The target is the ribosomal processing cysteine protease Prp from Sediminispirochaeta, whose family trims a short extension from a ribosomal protein in bacteria. The binder is an antibody Fv, a heavy-chain and a light-chain variable domain. None of the designs described here was made or tested in a laboratory; structures and binding effects alike are computed predictions.

Target sequence: MVTVVVSLDEAGIVREMTAEGHALGFAKGENPVCAAVTVLVRTYLRWIEIGGIESVEGEAPKSGVLYASVGKPCRERESLFQGASQFLLTGLSDLHETFPRQCSLRVKRFKE

Starting design: VH: QVQLKQSGPGLVQPSQSLSITCTVSGFSLEYYQVHWVRQSPGKGLEWLGVIQSDGDTIYNTPFTSRLSINKDNSKSQVFFKMNSLQSNDTAIYYCARTTWYSPDYLAYWGQGTLVTVSA VL: DILLTQSPVILSVSPGERVSFSCRASQSIEYNLHWYQQRTNGSPRLLIKYYNQLASGIPSRFSGSGSGTDFTLSINSVESEDIADYYCQQSDNGRLTFGAGTKLELK

The predicted pose of the binder on its target:
Amino acid sequence: MVTVVVSLDEAGIVREMTAEGHALGFAKGENPVCAAVTVLVRTYLRWIEIGGIESVEGEAPKSGVLYASVGKPCRERESLFQGASQFLLTGLSDLHETFPRQCSLRVKRFKE
Amino acid sequence: QVQLKQSGPGLVQPSQSLSITCTVSGFSLEYYQVHWVRQSPGKGLEWLGVIQSDGDTIYNTPFTSRLSINKDNSKSQVFFKMNSLQSNDTAIYYCARTTWYSPDYLAYWGQGTLVTVSA
Amino acid sequence: DILLTQSPVILSVSPGERVSFSCRASQSIEYNLHWYQQRTNGSPRLLIKYYNQLASGIPSRFSGSGSGTDFTLSINSVESEDIADYYCQQSDNGRLTFGAGTKLELK
Repeated sequence: MVTVVVSLDEAGIVREMTAEGHALGFAKGENPVCAAVTVLVRTYLRWIEIGGIESVEGEAPKSGVLYASVGKPCRERESLFQGASQFLLTGLSDLHETFPRQCSLRVKRFKE
Repeated sequence: QVQLKQSGPGLVQPSQSLSITCTVSGFSLEYYQVHWVRQSPGKGLEWLGVIQSDGDTIYNTPFTSRLSINKDNSKSQVFFKMNSLQSNDTAIYYCARTTWYSPDYLAYWGQGTLVTVSA
Repeated sequence: DILLTQSPVILSVSPGERVSFSCRASQSIEYNLHWYQQRTNGSPRLLIKYYNQLASGIPSRFSGSGSGTDFTLSINSVESEDIADYYCQQSDNGRLTFGAGTKLELK
């Protein structure tokens, strides 16, 4: 089970993410759920970082552990971050629907 | 807490091989790329190659025939080997890491290993 | 191959002066240009990522600008600790290229 927790602010922007665990039923190093979560989070962070001045953090300190955070966007970039957040959540939701025993998705409120 | 520590300096005779071990801490090699860059007075910083998170390698074209980069994820070590050294290979050799999410820039650097190829 | 040309080779300044470093790419690299500082006997240190974004912990006197092929690193008021070599770098499909560097020295 990979447990993904996403924190949204009042504008619907993903501000923080954690992912932990290994998907059951896959060999170590052949975990398609873990790989898919990794790609979605990396792409979100990279896409937000390019051309921006907001803070972006992401670490994968060990196998099966991922943490990411994004600073509050300026007003001019808010719609961009909202769109990127919806894209990311759509991808994570699809993983949960496709692999319900291997991916748990929880959405909670980000507190400043 | 992210650290890349390189094995010590070397004196290498012409035509011999260079080996450098980069020992990493604070992250897993399973998820990160490690690049190798050297620095010489004549050429400045020169990219040599990269070992990707899955173990695949890309080498800069002039070094393809004599460069080998390998790693052991469980030991947190990256192994750099270059064959057939000549005097113009005298340089400081660095291992360096990207961020987790971006492959485009080198956020963390080792301390460097001075390699001198004798005349 | 993409070439990065840095100019000038050496900049000589007094503390408090504003300076600019130039990096030109042989073809458009869009936003994918990064800047490094290297002090004597030190390893390179990331200053600017994606042409205009300060890396973590970098003082606000540093800034980056540019477009496509022409990029500039600026220090709005040089301090003695800024005496170093400065390199630009681009990335293309996992391959990196560095400029030859610009040395910043005191008058």

Residues prefixed H: or L: belong to the binder's heavy or light chain, and those without a prefix belong to the target. Numbering runs sequentially along each chain, not by an antibody scheme.

The starting design sat across a helix (Val41 to Gly51), the strands beside it and the loop from Ala60 to Gly64. CDR-H1 lay over that loop, where H:Tyr32 hydrogen-bonded to Glu59 and to the backbone of Ala60. CDR-H3 supplied the center: H:Trp100 reached a largely nonpolar patch including Val41, Leu45 and Leu66, H:Tyr101 hydrogen-bonded to Glu49, and H:Asp104 formed a salt bridge with Arg46. The light chain covered the helix end, with L:Lys49 paired to Glu49 and L:Tyr50 against Glu49 and Ile50.

The first mutation was L:Gln53Lys, in CDR-L2. With it applied, binding to the target was presumably enhanced, and the design became the incumbent. The glutamine had hydrogen-bonded to the backbone of Glu49 and Gly52. The lysine touched Glu49, Ile50 and Gly52, and its side chain hydrogen-bonded to the backbone of Ile50 instead. A positive charge close to acidic Glu49 probably helped, although no direct salt bridge was modeled.

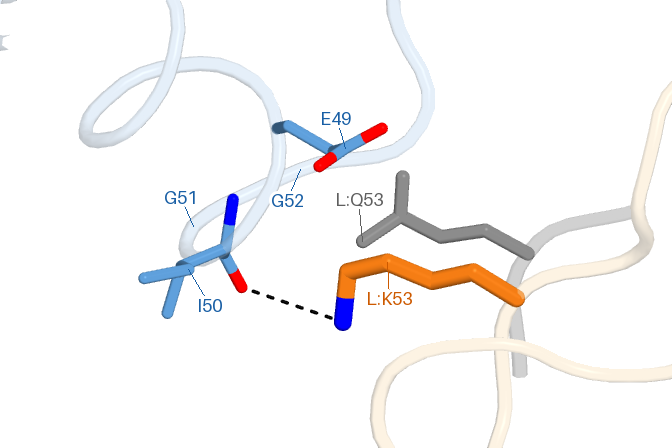
L:Gln53Lys beside target residues Glu49, Ile50, Gly51 and Gly52, with the old side chain gray, the new one orange and the target blue. Throughout, dashed lines are the polar contacts of just the one model drawn; the text counts only contacts that most of the models share.

The next design carried H:Ser102Tyr, in CDR-H3. The predicted change in binding was a large decrease, so the incumbent stood. The serine had made only slight contact with Arg46 and Glu49. With tyrosine there, the model gave no dependable placement, so its contacts cannot be read. One plausible reason is size: a bulky ring may not fit where a very small side chain had been.

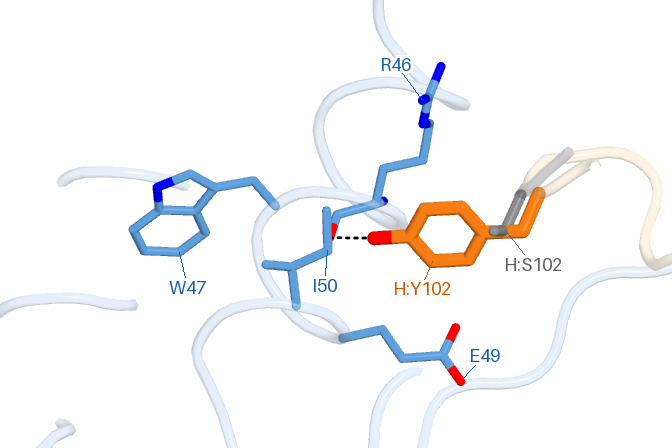
H:Ser102Tyr near target residues Arg46, Trp47, Glu49 and Ile50.

H:Glu30Leu changed a CDR-H1 residue at the edge of the interface. Seemingly, this design's affinity for the target was about the same as the incumbent's, which was kept. The glutamate had hydrogen-bonded to Ser63, while the nonpolar leucine held no lasting contact with the target. The lost hydrogen bond was probably worth little in the prediction.

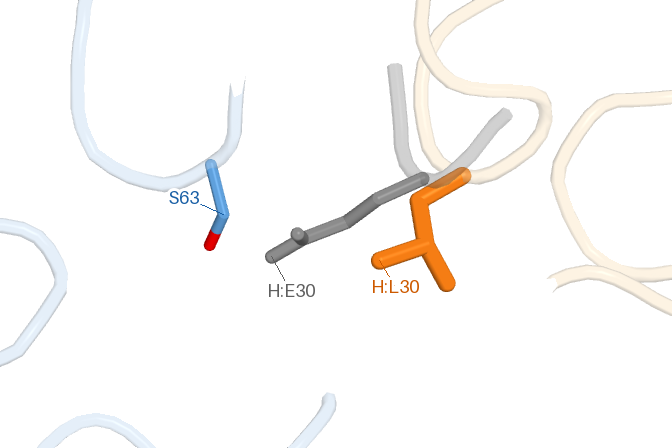
H:Glu30Leu near target residue Ser63.

H:Ser102Trp returned to the small serine of CDR-H3. Owing to this mutation, the complex was predicted to weaken greatly, and the incumbent was retained. The tryptophan did gain contact with Arg46 and Ile50. Around it, however, H:Asp104 lost its salt bridge with Arg46, H:Pro103 lost its contact with the same arginine, and H:Trp100 drew away from Thr38. As with tyrosine, the likely problem was bulk, here appearing to displace better contacts than it made.

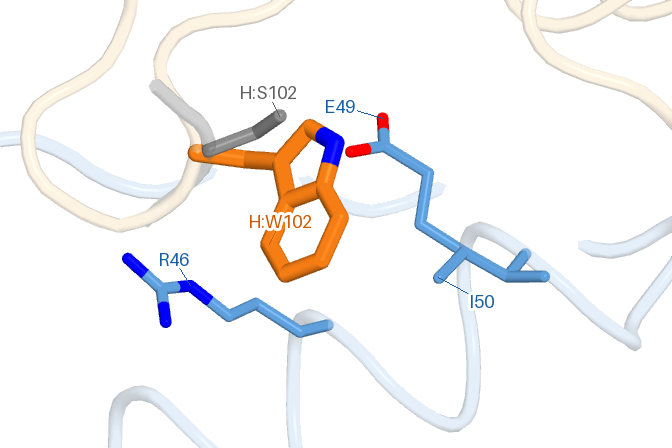
H:Ser102Trp near target residues Arg46, Glu49 and Ile50.

L:Tyr50Glu replaced an aromatic residue of CDR-L2 with an acidic one. With it applied, binding to the target was presumably much reduced, and the incumbent was unchanged. The tyrosine had rested against Glu49 and Ile50. The glutamate variant had no reliably predicted pose, so its own contacts are unknown. Placing a negative charge near Glu49 would be expected to cause repulsion, and the aromatic surface was lost as well.

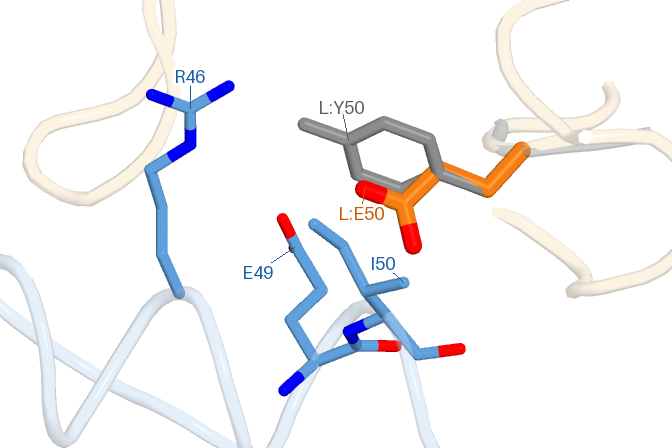
L:Tyr50Glu, laid onto the earlier design's pose, near target residues Arg46, Glu49 and Ile50.

H:Tyr101Leu altered a central residue of CDR-H3. The predicted change in binding was a decrease, and the incumbent stayed in place. The tyrosine had spread over Arg42, Leu45, Glu49, Val56 and Gly58 and hydrogen-bonded to Glu49. Leucine kept the contacts with Leu45, Val56 and Gly58, and its backbone hydrogen-bonded to Arg42 and Arg46, but the link to Glu49 was gone. Nearby, H:Pro103 and L:Lys49 also lost packing contacts. Leucine's side chain cannot hydrogen-bond, which probably counted against it.

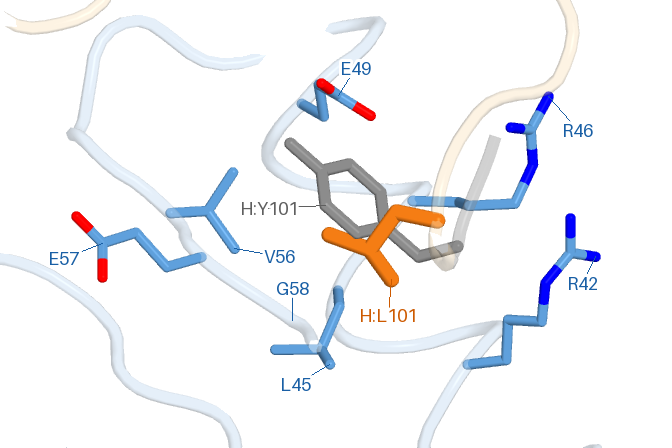
H:Tyr101Leu near target residues Arg42, Leu45, Arg46, Glu49, Val56, Glu57 and Gly58.

H:Pro103Ile changed the CDR-H3 proline that lay against Arg46. Seemingly, this design's affinity for the target was far lower than the incumbent's, which was therefore kept. Isoleucine, though also nonpolar, made only a glancing contact with Arg46. H:Trp100 gained Glu59 but lost Thr38, and H:Tyr101 no longer packed against Glu49. Nonpolar character alone apparently could not replace the proline.

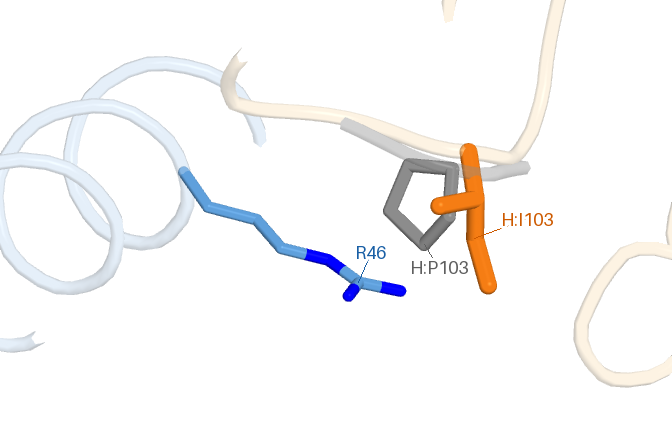
H:Pro103Ile near target residue Arg46.

H:Pro103Ala put a smaller side chain at the same position. Owing to this mutation, the complex was predicted to weaken, though less severely than with isoleucine, and the incumbent remained. Alanine had no steady contact with the target, and H:Tyr101 lost both its hydrogen bond to Glu49 and its packing there. The contact with Arg46 thus seems worth keeping, but the contacts do not explain why isoleucine fared worse than alanine.

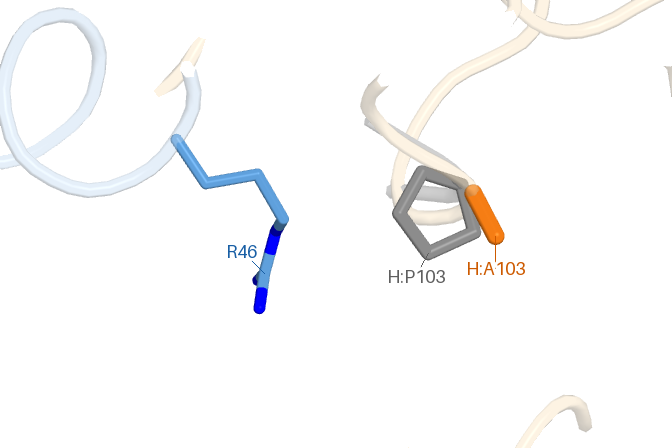
H:Pro103Ala near target residue Arg46.

H:Arg97Ile removed a charged residue at the start of CDR-H3. With it applied, binding to the target was presumably reduced, and the incumbent held. In the incumbent, this arginine formed a salt bridge with Glu59; isoleucine made no steady contact. H:Tyr32 also lost its hydrogen bond to Glu59. The likeliest reason is electrostatic: an uncharged side chain cannot pair with the glutamate.

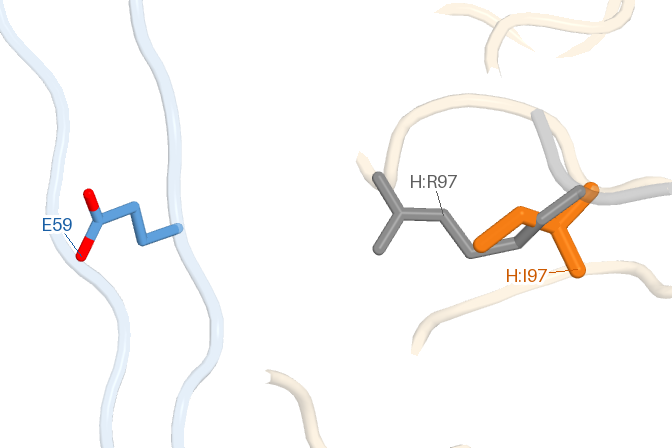
H:Arg97Ile near target residue Glu59.

H:Ser28Ala trimmed a hydroxyl from CDR-H1. The predicted change in binding was an increase, and this design, carrying L:Gln53Lys as well, became the incumbent. Alanine kept the serine's contact with Lys62, and a backbone-to-backbone hydrogen bond formed with Ala60. H:Tyr31 also reached Leu24. That backbone hydrogen bond had appeared in several weaker designs, so it cannot by itself account for the gain. Perhaps the polar hydroxyl was simply of no use here.

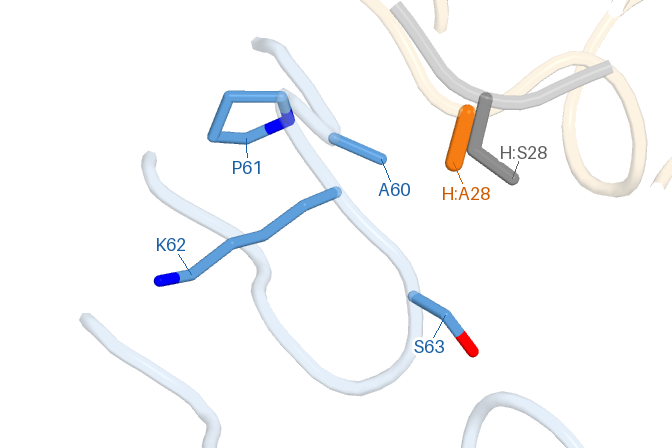
H:Ser28Ala near target residues Ala60, Pro61, Lys62 and Ser63.

H:Tyr32Lys exchanged a CDR-H1 aromatic for a positive charge. Seemingly, this design's affinity for the target was lower than the incumbent's, which stayed. The tyrosine had hydrogen-bonded to Glu59 and to the backbone of Ala60 while packing against Ala60. Lysine formed a salt bridge with Glu59 and kept the hydrogen bond to Ala60, but not the packing. H:Ala28 and H:Tyr31 lost contacts too, while H:Trp100 gained some. The new charge pair probably did not make up for the missing aromatic ring.

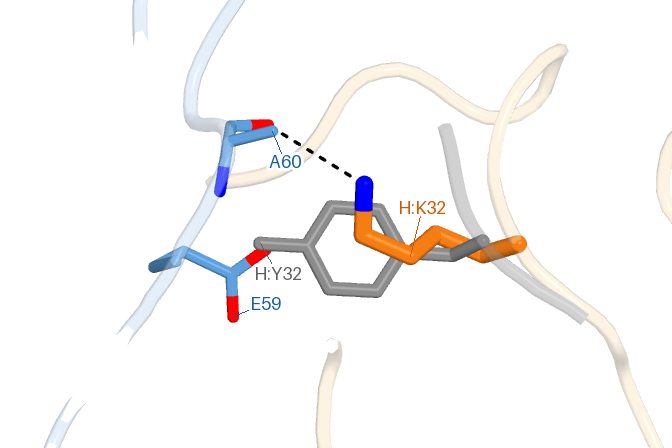
H:Tyr32Lys near target residues Glu59 and Ala60.

H:Tyr31Leu changed the neighboring CDR-H1 tyrosine. Owing to this mutation, the complex was predicted to stay about as strong as before, and the incumbent was not replaced. The tyrosine side chain had hydrogen-bonded to the backbone of Leu24, Gly25 and Gly64, and its own backbone to Arg42. Leucine kept only the packing on Ala60, while H:Tyr101 gained contact with Arg46. The lost hydrogen bonds may have contributed little overall.

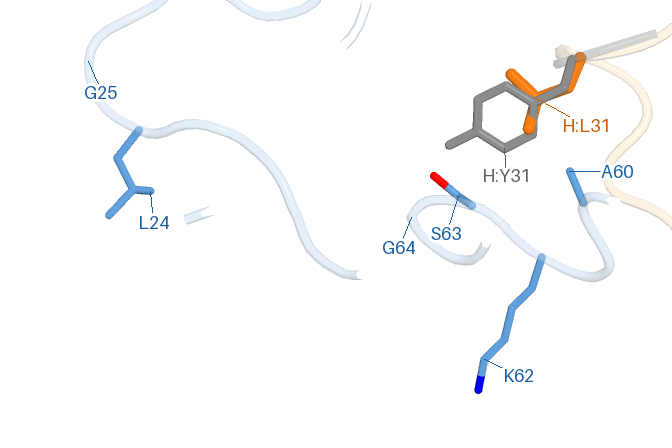
H:Tyr31Leu near target residues Leu24, Gly25, Ala60, Lys62, Ser63 and Gly64.

H:Tyr101Gln placed a polar, non-aromatic side chain at the center of CDR-H3. With it applied, binding to the target was presumably maintained at about the same level, and the incumbent was kept. Glutamine gave up the hydrogen bond to Glu49 and much of the tyrosine's packing, but it touched Leu45 and Arg46 and hydrogen-bonded to the backbone of Gly58. Unlike leucine, it could offer a replacement hydrogen bond, which may be why it held level.

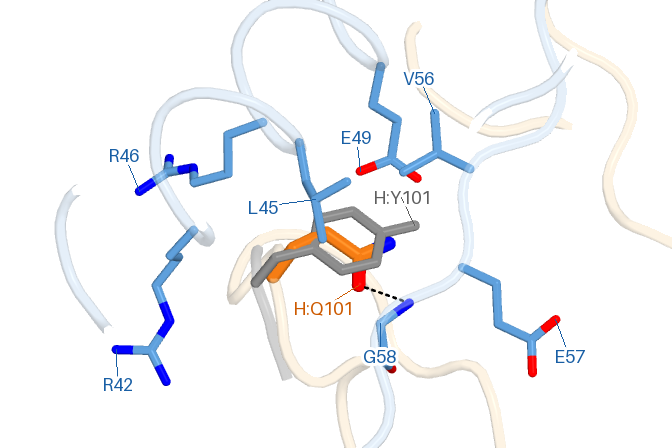
H:Tyr101Gln near target residues Arg42, Leu45, Arg46, Glu49, Val56, Glu57 and Gly58.

H:Tyr32Ala cut the CDR-H1 tyrosine back to a methyl group. The predicted change in binding was a decrease, and the incumbent stayed. Every steady contact from this position vanished, including the hydrogen bonds to Glu59 and the backbone of Ala60. H:Phe27 moved onto Ala60 and H:Trp100 hydrogen-bonded to the backbone of Glu59, apparently without making up the loss. Alanine is probably too small and nonpolar to do the tyrosine's work.

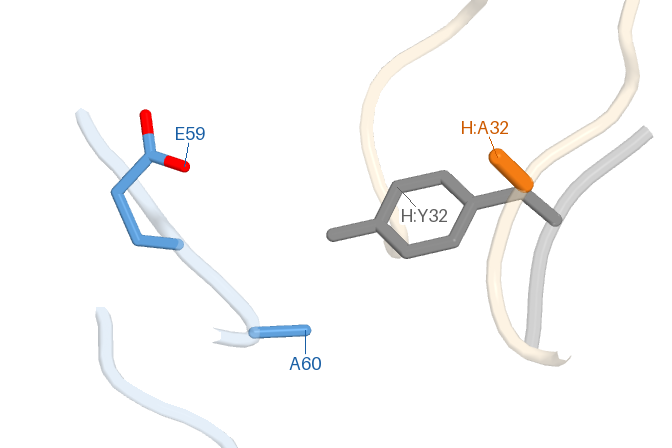
H:Tyr32Ala near target residues Glu59 and Ala60.

H:Tyr101Trp put a larger aromatic at the center of CDR-H3. Seemingly, this design's affinity for the target was higher than the incumbent's, and it took over that role. Tryptophan kept the hydrogen bond to Glu49 and packed on Arg42, Leu45, Val56, Glu57 and Gly58. H:Trp100 gained Glu59 and a hydrogen bond to the backbone of Tyr67, while losing Thr38. A broad aromatic surface that can still hydrogen-bond probably suits this mixed site.

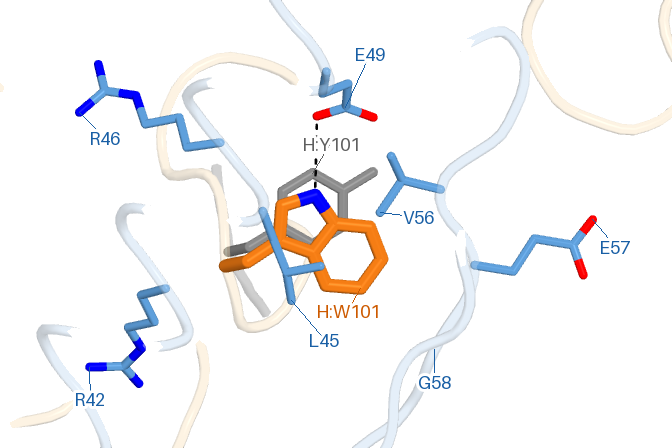
H:Tyr101Trp near target residues Arg42, Leu45, Arg46, Glu49, Val56, Glu57 and Gly58.

That was the last trial, and its design was the best overall. It combines L:Gln53Lys, H:Ser28Ala and H:Tyr101Trp, and its predicted binding is far stronger than the starting design's.

Final design: VH: QVQLKQSGPGLVQPSQSLSITCTVSGFALEYYQVHWVRQSPGKGLEWLGVIQSDGDTIYNTPFTSRLSINKDNSKSQVFFKMNSLQSNDTAIYYCARTTWWSPDYLAYWGQGTLVTVSA VL: DILLTQSPVILSVSPGERVSFSCRASQSIEYNLHWYQQRTNGSPRLLIKYYNKLASGIPSRFSGSGSGTDFTLSINSVESEDIADYYCQQSDNGRLTFGAGTKLELK

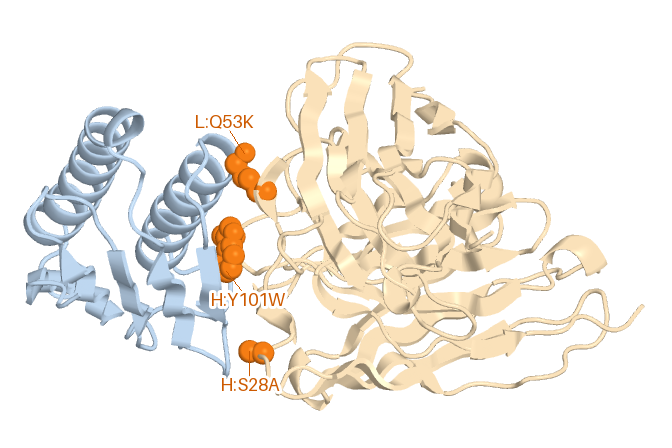
The whole final complex, target pale blue and binder pale orange, with the side chains changed from the start as orange spheres.

For this target, the predictions favor a CDR-H3 that fills the groove between helix and strands. Position H:101 wants a large aromatic that can also hydrogen-bond; glutamine was tolerated, leucine was not. H:Pro103 is best left alone, and H:102 should stay small, since both large aromatics there were predicted to be very costly. H:Arg97 should keep its positive charge opposite Glu59, and H:Tyr32 its combination of ring and hydroxyl, which neither lysine nor alanine replaced. At the helix end, lysine suits L:53, and an acid should be avoided at L:50, near Glu49. Alanine is favored at H:28, for reasons the contacts leave partly open. H:30 and H:31 each accepted leucine with little predicted change, so they appear more forgiving. H:Trp100, H:Asp104 and L:Lys49 make extensive or charged contacts, but none was varied, so their importance is only inferred.